A nanobody against a cadherin-like domain of Cognatazoarcus halotolerans

The binder covers a patch of short strands and glycine-rich loops on a cadherin-like domain-containing protein from Cognatazoarcus halotolerans. A tyrosine, a proline and valines offer nonpolar surface, while the glycines leave stretches of backbone accessible. The binder is a nanobody of 118 residues, numbered sequentially along the chain rather than by an antibody scheme. All structures and binding changes described here are computational predictions, not experimental observations.

Target sequence: ISYTPVNDAPVLDSASLTLSEGQTVTLSDANFGVSDPDNSSFTYTVSSVSGGYFQLSSAVGTPITSFTSADLTGGLVQFVDDGNEVAPSFDVTANDGSADSNTLSATISYTPVNDA

Starting nanobody sequence: QVQLVEYGGGSVQAGGYLRLSCVASGSISDIFRTGWYRQAPGKERELVASIFSSGRTDYADSVKGRFTISRDNAKNTVYLQMNSLKPEDTAVYYCAAILRTDPGTLYWGQGTQVTVSS

Predicted starting complex, target first:
């Protein structure tokens, strides 16, 4: 008799975004640090998004709330900043196909553009 | 809840111009971005221009230099000035909004037909 171990939930170690006011930036897998001994591909869900929205570069102008590791490594995921002086914000959770990670509030490095 | 109504569609000859209006009502202070989209027969709907509450504007490459998006806050209206129209600009044009409280959803108007004859 054998038993199958339960899939461990991923751990989201870091989430970050660096951008300037009014910028559209492309994300990569470097924006999200995920530890999962069982999986290397994830679906990310963003929530509490403020000051902008996420989109795929293949569907400019259509906001999304989820994207995959493949979307990130393919350079398809973009964040569109609204151009407000206030930094954007978002929360994110990773899913390995079976279980959700913890939820993180992303660390935002935001450079406002001053008017002269 | 926001309601959007488009006006100003019609038929023109190539090289002509039209101005579209998108009039908003309801929870208008929640509008974070208004965009103009178009859908030609047999094609997917595409964003052609957008304006954010911050004043930032963006344009699709196919319309840059020909189309201008603008906003009149006193009238709750977003305009699309379309100059140097080409037959390939023929489409149903829609305005759509993204709301601050629901940034994953587009709220659509009913659309207005633009026809550019050669």
């Amino acid at each position: 008799i054998s038993y199958t171990p339960v899939n461990d939930a991923p751990v989201l170690d870091s989430a970050s975004l660096t951008l300037s006011e009014g910028q559209t930036v492309t994300l990569s897998d470097a924006n999200f640090g995920v530890s999962d001994p069982d999986n290397s591909s994830f679906t990310y869900t963003v929530s509490s998004v403020s000051g902008g929205y996420f989109q795929l570069s293949s569907a400019v102008g259509t906001p999304i709330t989820s994207f995959t590791s493949a979307d990130l490594t393919g350079g398809l995921v973009q964040f569109v900043d609204d151009g407000n002086e206030v930094a954007p914000s978002f929360d994110v959770t990773a899913n390995d196909g079976s279980a959700d990670s913890n939820t993180l509030s992303a660390t935002i490095s935001y450079t406002p553009v001053n008017d002269a | 809840q926001v309601q959007l109504v488009e006006y100003g569609g019609g038929s023109v000859q190539a090289g002509g111009y039209l101005r579209l209006s998108c009039v908003a009502s309801g929870s208008i202070s929640d509008i974070f971005r208004t965009g103009w989209y178009r859908q030609a027969p047999g094609k997917e709907r595409e964003l052609v221009a957008s304006i954010f509450s911050s004043g930032r504007t963006d344009y699709a490459d196919s319309v840059k230099g020909r189309f201008t998006i603008s906003r009149d806050n006193a009238k709750n209206t977003v305009y699309l000035q379309m100059n140097s129209l080409k037959p390939e600009d023929t489409a149903v044009y829609y305005c759509a909004a993204i709301l601050r409280t629901d940034p994953g959803t587009l709220y659509w108007g009913q659309g207005t037909q633009v026809t550019v004859s050669s």

The nanobody's CDR1 loop lies against target Gly51, Gly52, Tyr53 and Asp82. CDR2 reaches Tyr53, the stretch from Val80 to Gly83, and Gly22 and Thr24, while CDR3 meets Val49, Tyr53 and Pro63. From the framework, Tyr37 hydrogen-bonds to the backbone of target Gly61, and Leu47 rests on Val60 and Gly61. Each variant carries one nanobody mutation and is compared with the parent sequence, meaning the best design up to that point.

The first variant changes Ser54 to His in CDR2. The serine hydrogen-bonds to the backbone of target Asp82 and lies against Gly83. Predicted affinity decreases. Histidine only grazes target Gly22, Asp82 and Gly83, and binder Pro103 loses contact with target Val49. The ring is probably too bulky to sit where serine makes its bond.

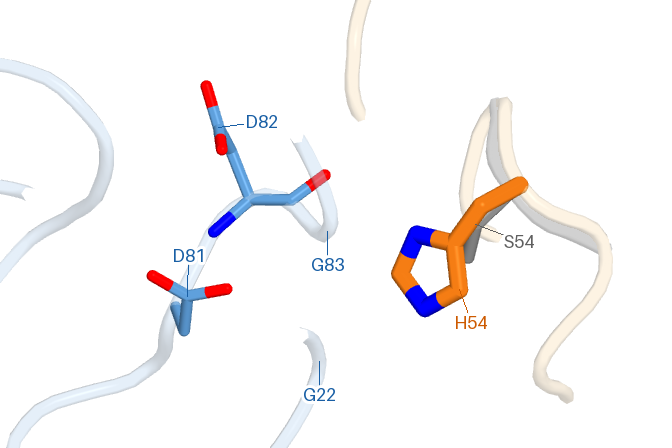
Ser54 to His near target Gly22, Asp81, Asp82 and Gly83, with the old binder laid onto the new pose, the old side chain gray, the new one orange and target residues blue. In every panel, a dashed line is a polar contact in that particular model; a bond that most other predictions lack is treated as absent in the text.

Also in CDR2, the ring of Phe52 rests on target Tyr53, Val80 and Asp82. Changing Phe52 to Gly is predicted to be severely damaging. No reliable binding pose emerges, which suggests that the complex depends on the nonpolar surface this side chain buries.

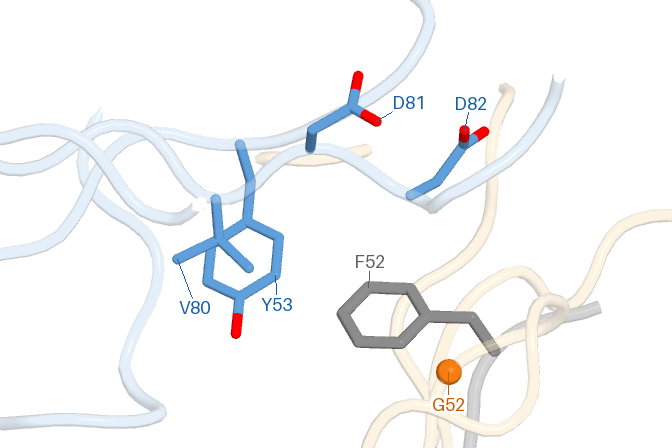
Ser54's neighbor in CDR2, Phe52, changed to Gly, with target Tyr53, Val80, Asp81 and Asp82.

Ser54 to Asn puts an amide in place of the hydroxyl group at target Asp82 and Gly83. The calculation disfavors it. Asparagine merely brushes Gly83, binder Phe52 loses its packing on target Tyr53 and Asp82, and binder Arg56 loses its packing on Gly22. As with histidine, a larger side chain seems to unsettle the fit, even though it can form hydrogen bonds.

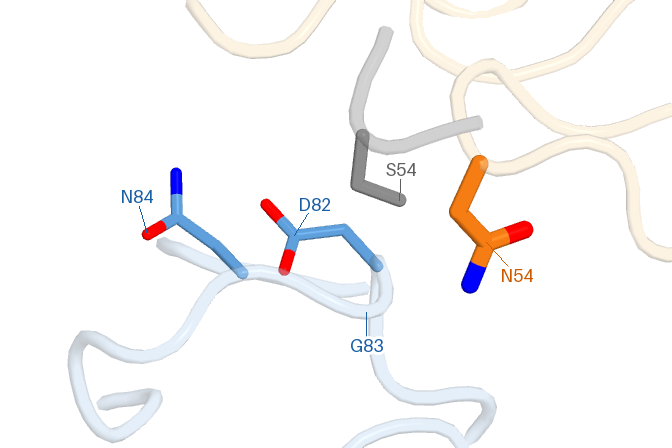
Ser54 to Asn, with target Asp82, Gly83 and Asn84.

Asp58 to His alters a CDR2 residue that has no consistent contact with the target. The variant underperforms badly in silico, and its placement on the target is uncertain. Direct contacts do not explain this; the aspartate may help shape the nanobody's own binding surface.

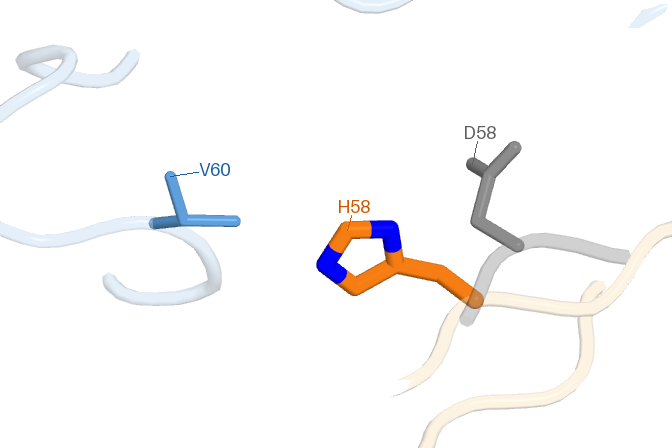
Asp58 to His, with target Val60.

Arg56, in CDR2, hydrogen-bonds to target Thr24 and the backbones of Gly22 and Asp81, and also leans on Gly22. With Arg56 to Lys, predicted affinity increases, and the variant becomes the parent sequence. Lysine gives up Thr24 but keeps the backbone bonds and packs against Gly22, Asp82 and Gly83. Elsewhere, binder Phe32 loses its packing on target Tyr53, as does binder Ser54 on Gly83. A compact ammonium group may fit among the backbone oxygens better than arginine's broad guanidinium, while preserving a positive charge near the aspartates.

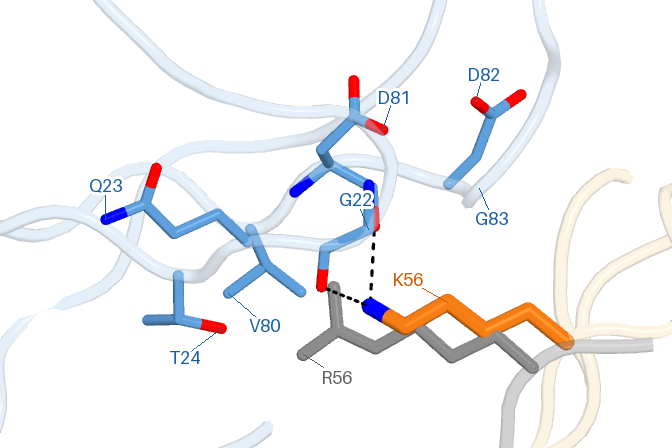
Arg56 to Lys, with target Gly22, Thr24, Asp81, Asp82 and Gly83.

Gly104 to Ala adds a methyl group in CDR3, where the glycine only skims target Pro63 and Thr65. The mutation is expected to hurt. Alanine makes the same faint contacts, so the interface offers no clear explanation.

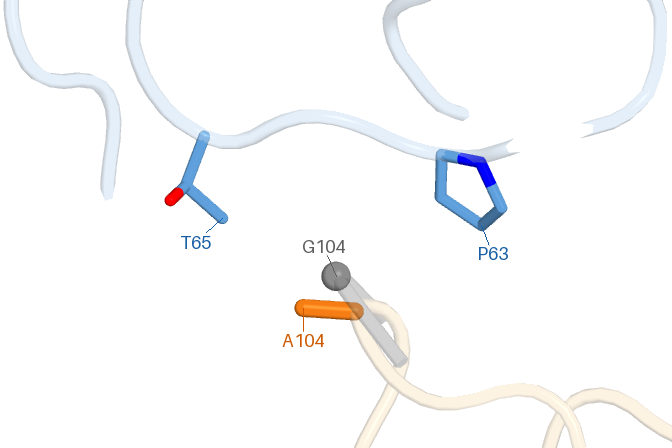
Gly104 to Ala, with target Pro63 and Thr65.

Leu106 to Phe replaces a CDR3 side chain that sits against target Thr62 and Pro63. This is strongly disfavored by the calculation, which finds no dependable pose. Both residues are hydrophobic, so the likely difficulty is shape: a rigid, flat ring may not fit where the branched leucine does.

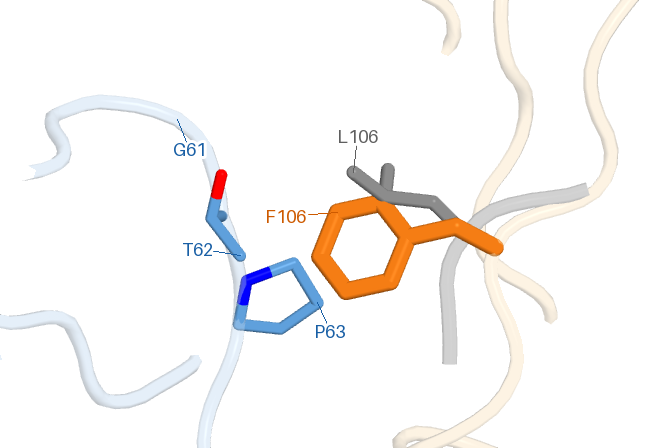
Leu106 to Phe, with the variant laid onto the earlier design's pose beside target Gly61, Thr62 and Pro63.

In the parent sequence, Arg33 of CDR1 lies on target Tyr53 and hydrogen-bonds to the backbone of Gly61. Arg33 to Met outperforms that parent in silico and is carried forward. Methionine retains the Tyr53 contact without the hydrogen bond. Partly burying a charge costs favorable interactions with water, and a neutral chain of similar reach plausibly avoids that cost.

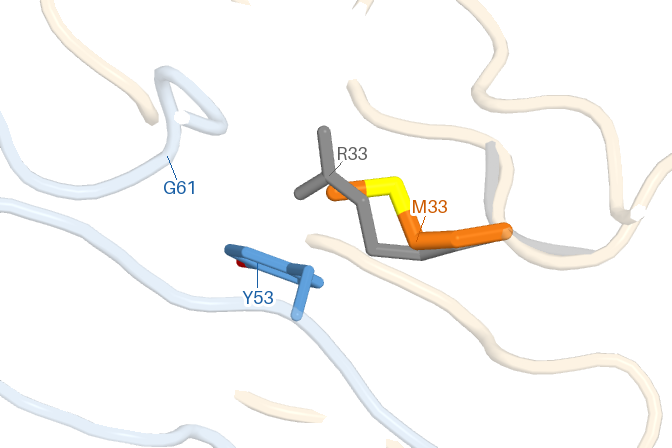
Arg33 to Met, with target Tyr53 and Gly61.

Next door, Phe32 covers target Gly51, Gly52 and Asp82. Phe32 to Tyr, which adds only a hydroxyl group, brings a large decrease in predicted affinity. Tyrosine gains a hydrogen bond to the backbone of target Gly52 and packs on Gly52 and Asp82, but leaves Gly51. The new bond may not repay the cost of fitting a longer, more polar ring against the backbone.

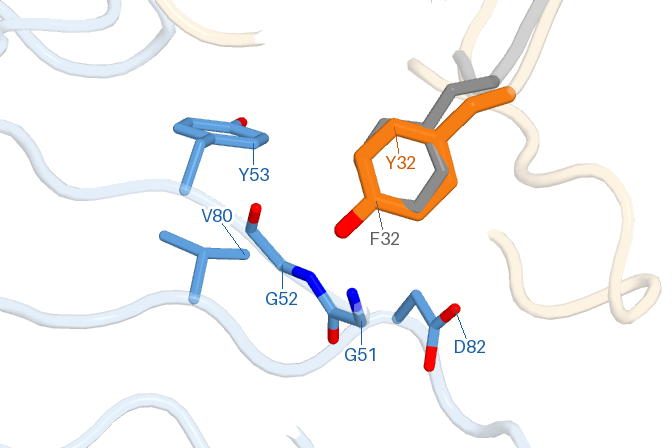
Phe32 to Tyr, with target Gly51, Gly52, Tyr53, Val80 and Asp82.

Phe52 to Ala leaves a methyl group in place of the side chain that spans target Tyr53, Val80 and Asp82. It is expected to hurt greatly. As with glycine, the complex cannot be modelled with confidence, presumably because so small a residue leaves this nonpolar patch uncovered.

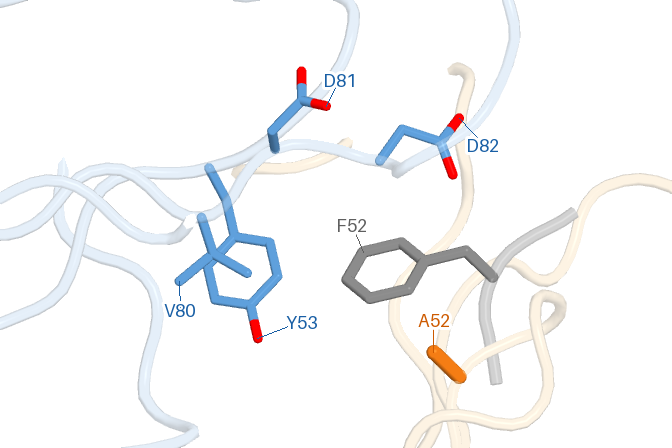
Phe52 to Ala, with target Tyr53, Val80, Asp81 and Asp82.

Leu106 to Met trades a branched chain for a linear one at a position that now rests on target Pro63. The variant underperforms in silico, although methionine reaches both Thr62 and Pro63. Touching more of the target need not mean fitting it better, and leucine may fill the space with less flexibility to lose on binding.

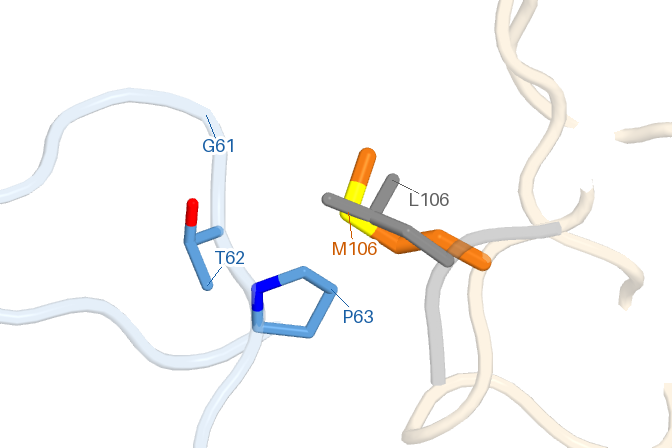
Leu106 to Met, with target Gly61, Thr62 and Pro63.

Phe32 to Ile puts an aliphatic residue where the ring meets target Gly51, Gly52 and Asp82. The mutation is predicted to be tolerated, with no clear gain, and the parent sequence stays. Isoleucine packs only on target Gly52. Binder Met33 loses contact with target Tyr53, and binder Lys56 with Asp82 and Gly83. An aromatic ring is apparently dispensable here.

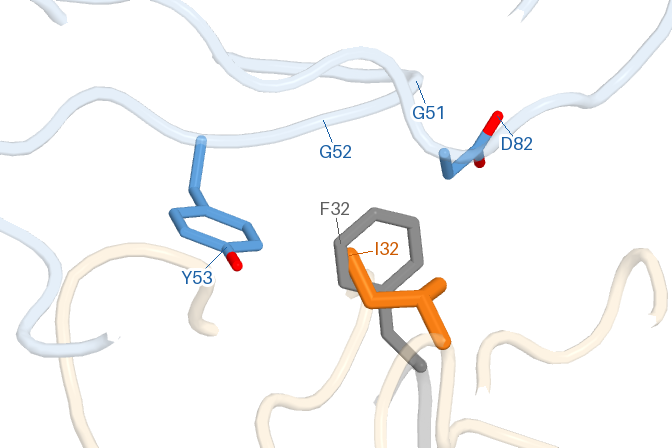
Phe32 to Ile, with target Gly51, Gly52, Tyr53 and Asp82.

Phe32 to Met tests an unbranched chain in place of the same ring over target Gly51, Gly52 and Asp82. It is predicted to be advantageous and joins Lys56 and Met33 in the parent sequence. Methionine packs on target Gly52 and Asp82, while Met33 and Lys56 shed the same contacts as in the isoleucine variant. A pliable nonpolar chain may follow this surface better than a ring, while reaching farther than isoleucine.

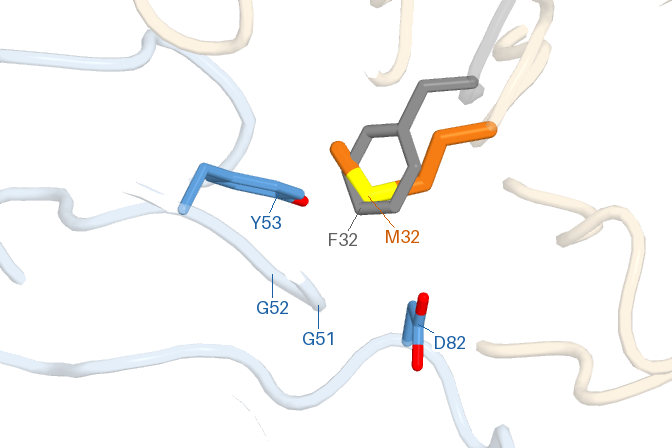
Phe32 to Met, with target Gly51, Gly52, Tyr53 and Asp82.

Gly104 to Ala is tested on this parent too, the glycine still just brushing target Pro63 and Thr65. Predicted affinity is essentially unchanged, and glycine is retained. Alanine again makes only marginal contact with the same residues. The earlier penalty may therefore depend on the surrounding sequence or reflect variation in the calculation.

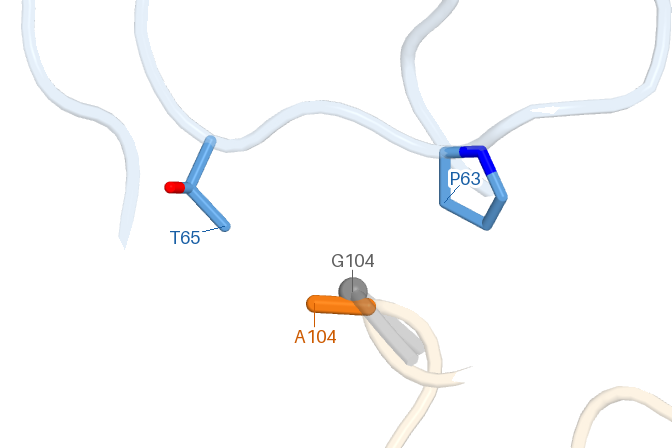
Gly104 to Ala, with target Pro63 and Thr65.

Leu106 to Tyr introduces a phenol ring where leucine meets target Pro63. The calculation disfavors it heavily. Tyrosine still lies against Pro63, so the contacts alone do not account for the loss. Together with the phenylalanine result, it suggests that this site accommodates aromatic bulk poorly.

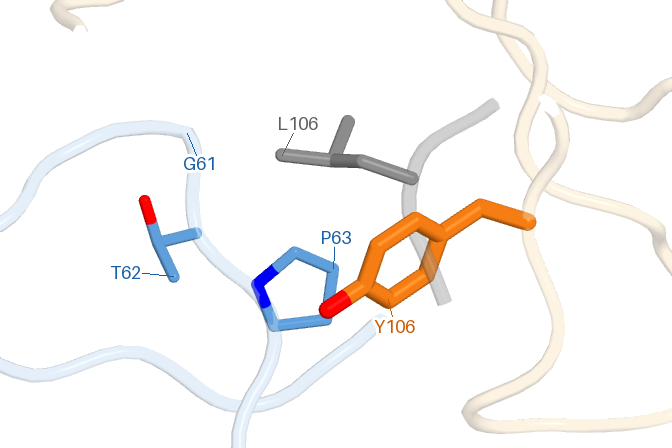
Leu106 to Tyr, with target Gly61, Thr62 and Pro63.

Phe52 to Ile substitutes a smaller hydrophobic group for the ring on target Tyr53, Val80 and Asp82. Predicted affinity decreases. Isoleucine holds only Asp82, and its neighbors rearrange. Binder Met32 and Met33 now touch target Tyr53, and binder Ser53 takes over from Ser54 in bonding to the Asp82 backbone. Binder Lys56 loses its packing on target Gly22 and its bond to Asp81. Isoleucine seems to supply some of the bulk that glycine and alanine lack, but not the ring's reach.

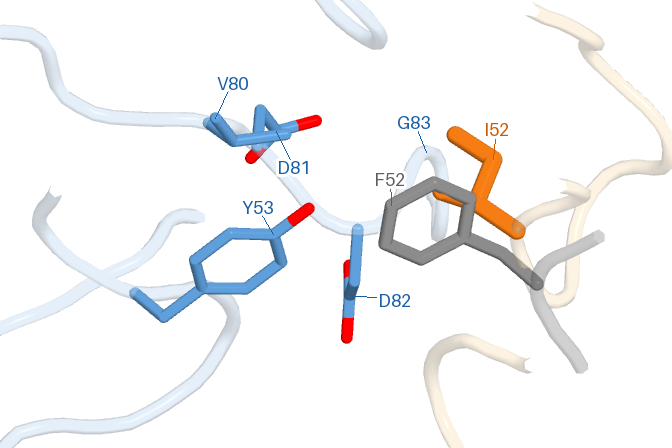
Phe52 to Ile, with target Tyr53, Val80, Asp81, Asp82 and Gly83.

Arg100 to Phe removes a charge from a CDR3 position in glancing contact with target Val49. It neither helps nor hurts appreciably in the calculation and is not adopted. Phenylalanine only grazes target Val49 and Asp82, so the position probably lies too far toward the rim for its chemistry to matter much.

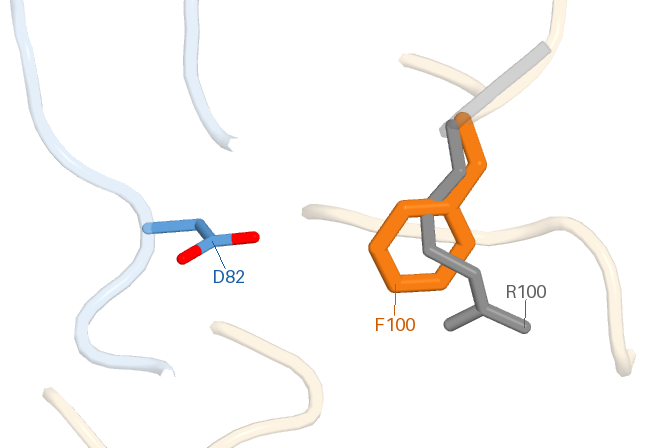
Arg100 to Phe, with target Asp82.

The best design overall combines Arg56 to Lys, Arg33 to Met and Phe32 to Met. It far outperforms the starting nanobody in silico, and its interface is modelled with confidence.

Final nanobody sequence: QVQLVEYGGGSVQAGGYLRLSCVASGSISDIMMTGWYRQAPGKERELVASIFSSGKTDYADSVKGRFTISRDNAKNTVYLQMNSLKPEDTAVYYCAAILRTDPGTLYWGQGTQVTVSS

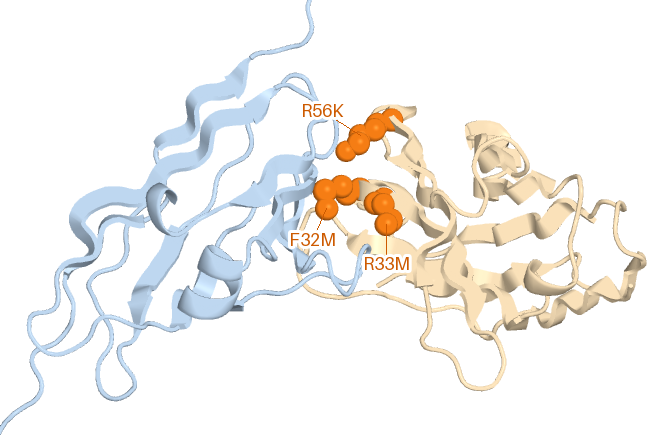
The whole final complex, with the target pale blue, the binder pale orange and the side chains that differ from the start shown as orange spheres.

Against this target, the predictions favor nonpolar side chains of the appropriate shape, flanked by hydrogen bonds to exposed backbone. Binder position 52 calls for a large ring, phenylalanine, across target Tyr53, Val80 and Asp82. Position 32 does best with flexible methionine on target Gly52 and Asp82, and position 106 with leucine on Pro63. Neutral methionine is preferred to arginine at position 33, although it has no steady target contact in the final model. The favored polar residues are a small serine at 54, bonded to the target's Asp82 backbone, and lysine at 56, bonded to the backbones of Gly22 and Asp81. Binder Tyr37, Leu47, Ile98 and Pro103 complete the interface, but their preferences are untested.

The calculations argue against shrinking Phe52, enlarging Ser54, placing an aromatic ring at 106 or tyrosine at 32, and exchanging Asp58 for histidine despite its lack of steady contact. The mutations tried at the peripheral positions 100 and 104 bring no predicted gain. On this surface the predictions favor a close fit over an extra hydrogen bond or added bulk.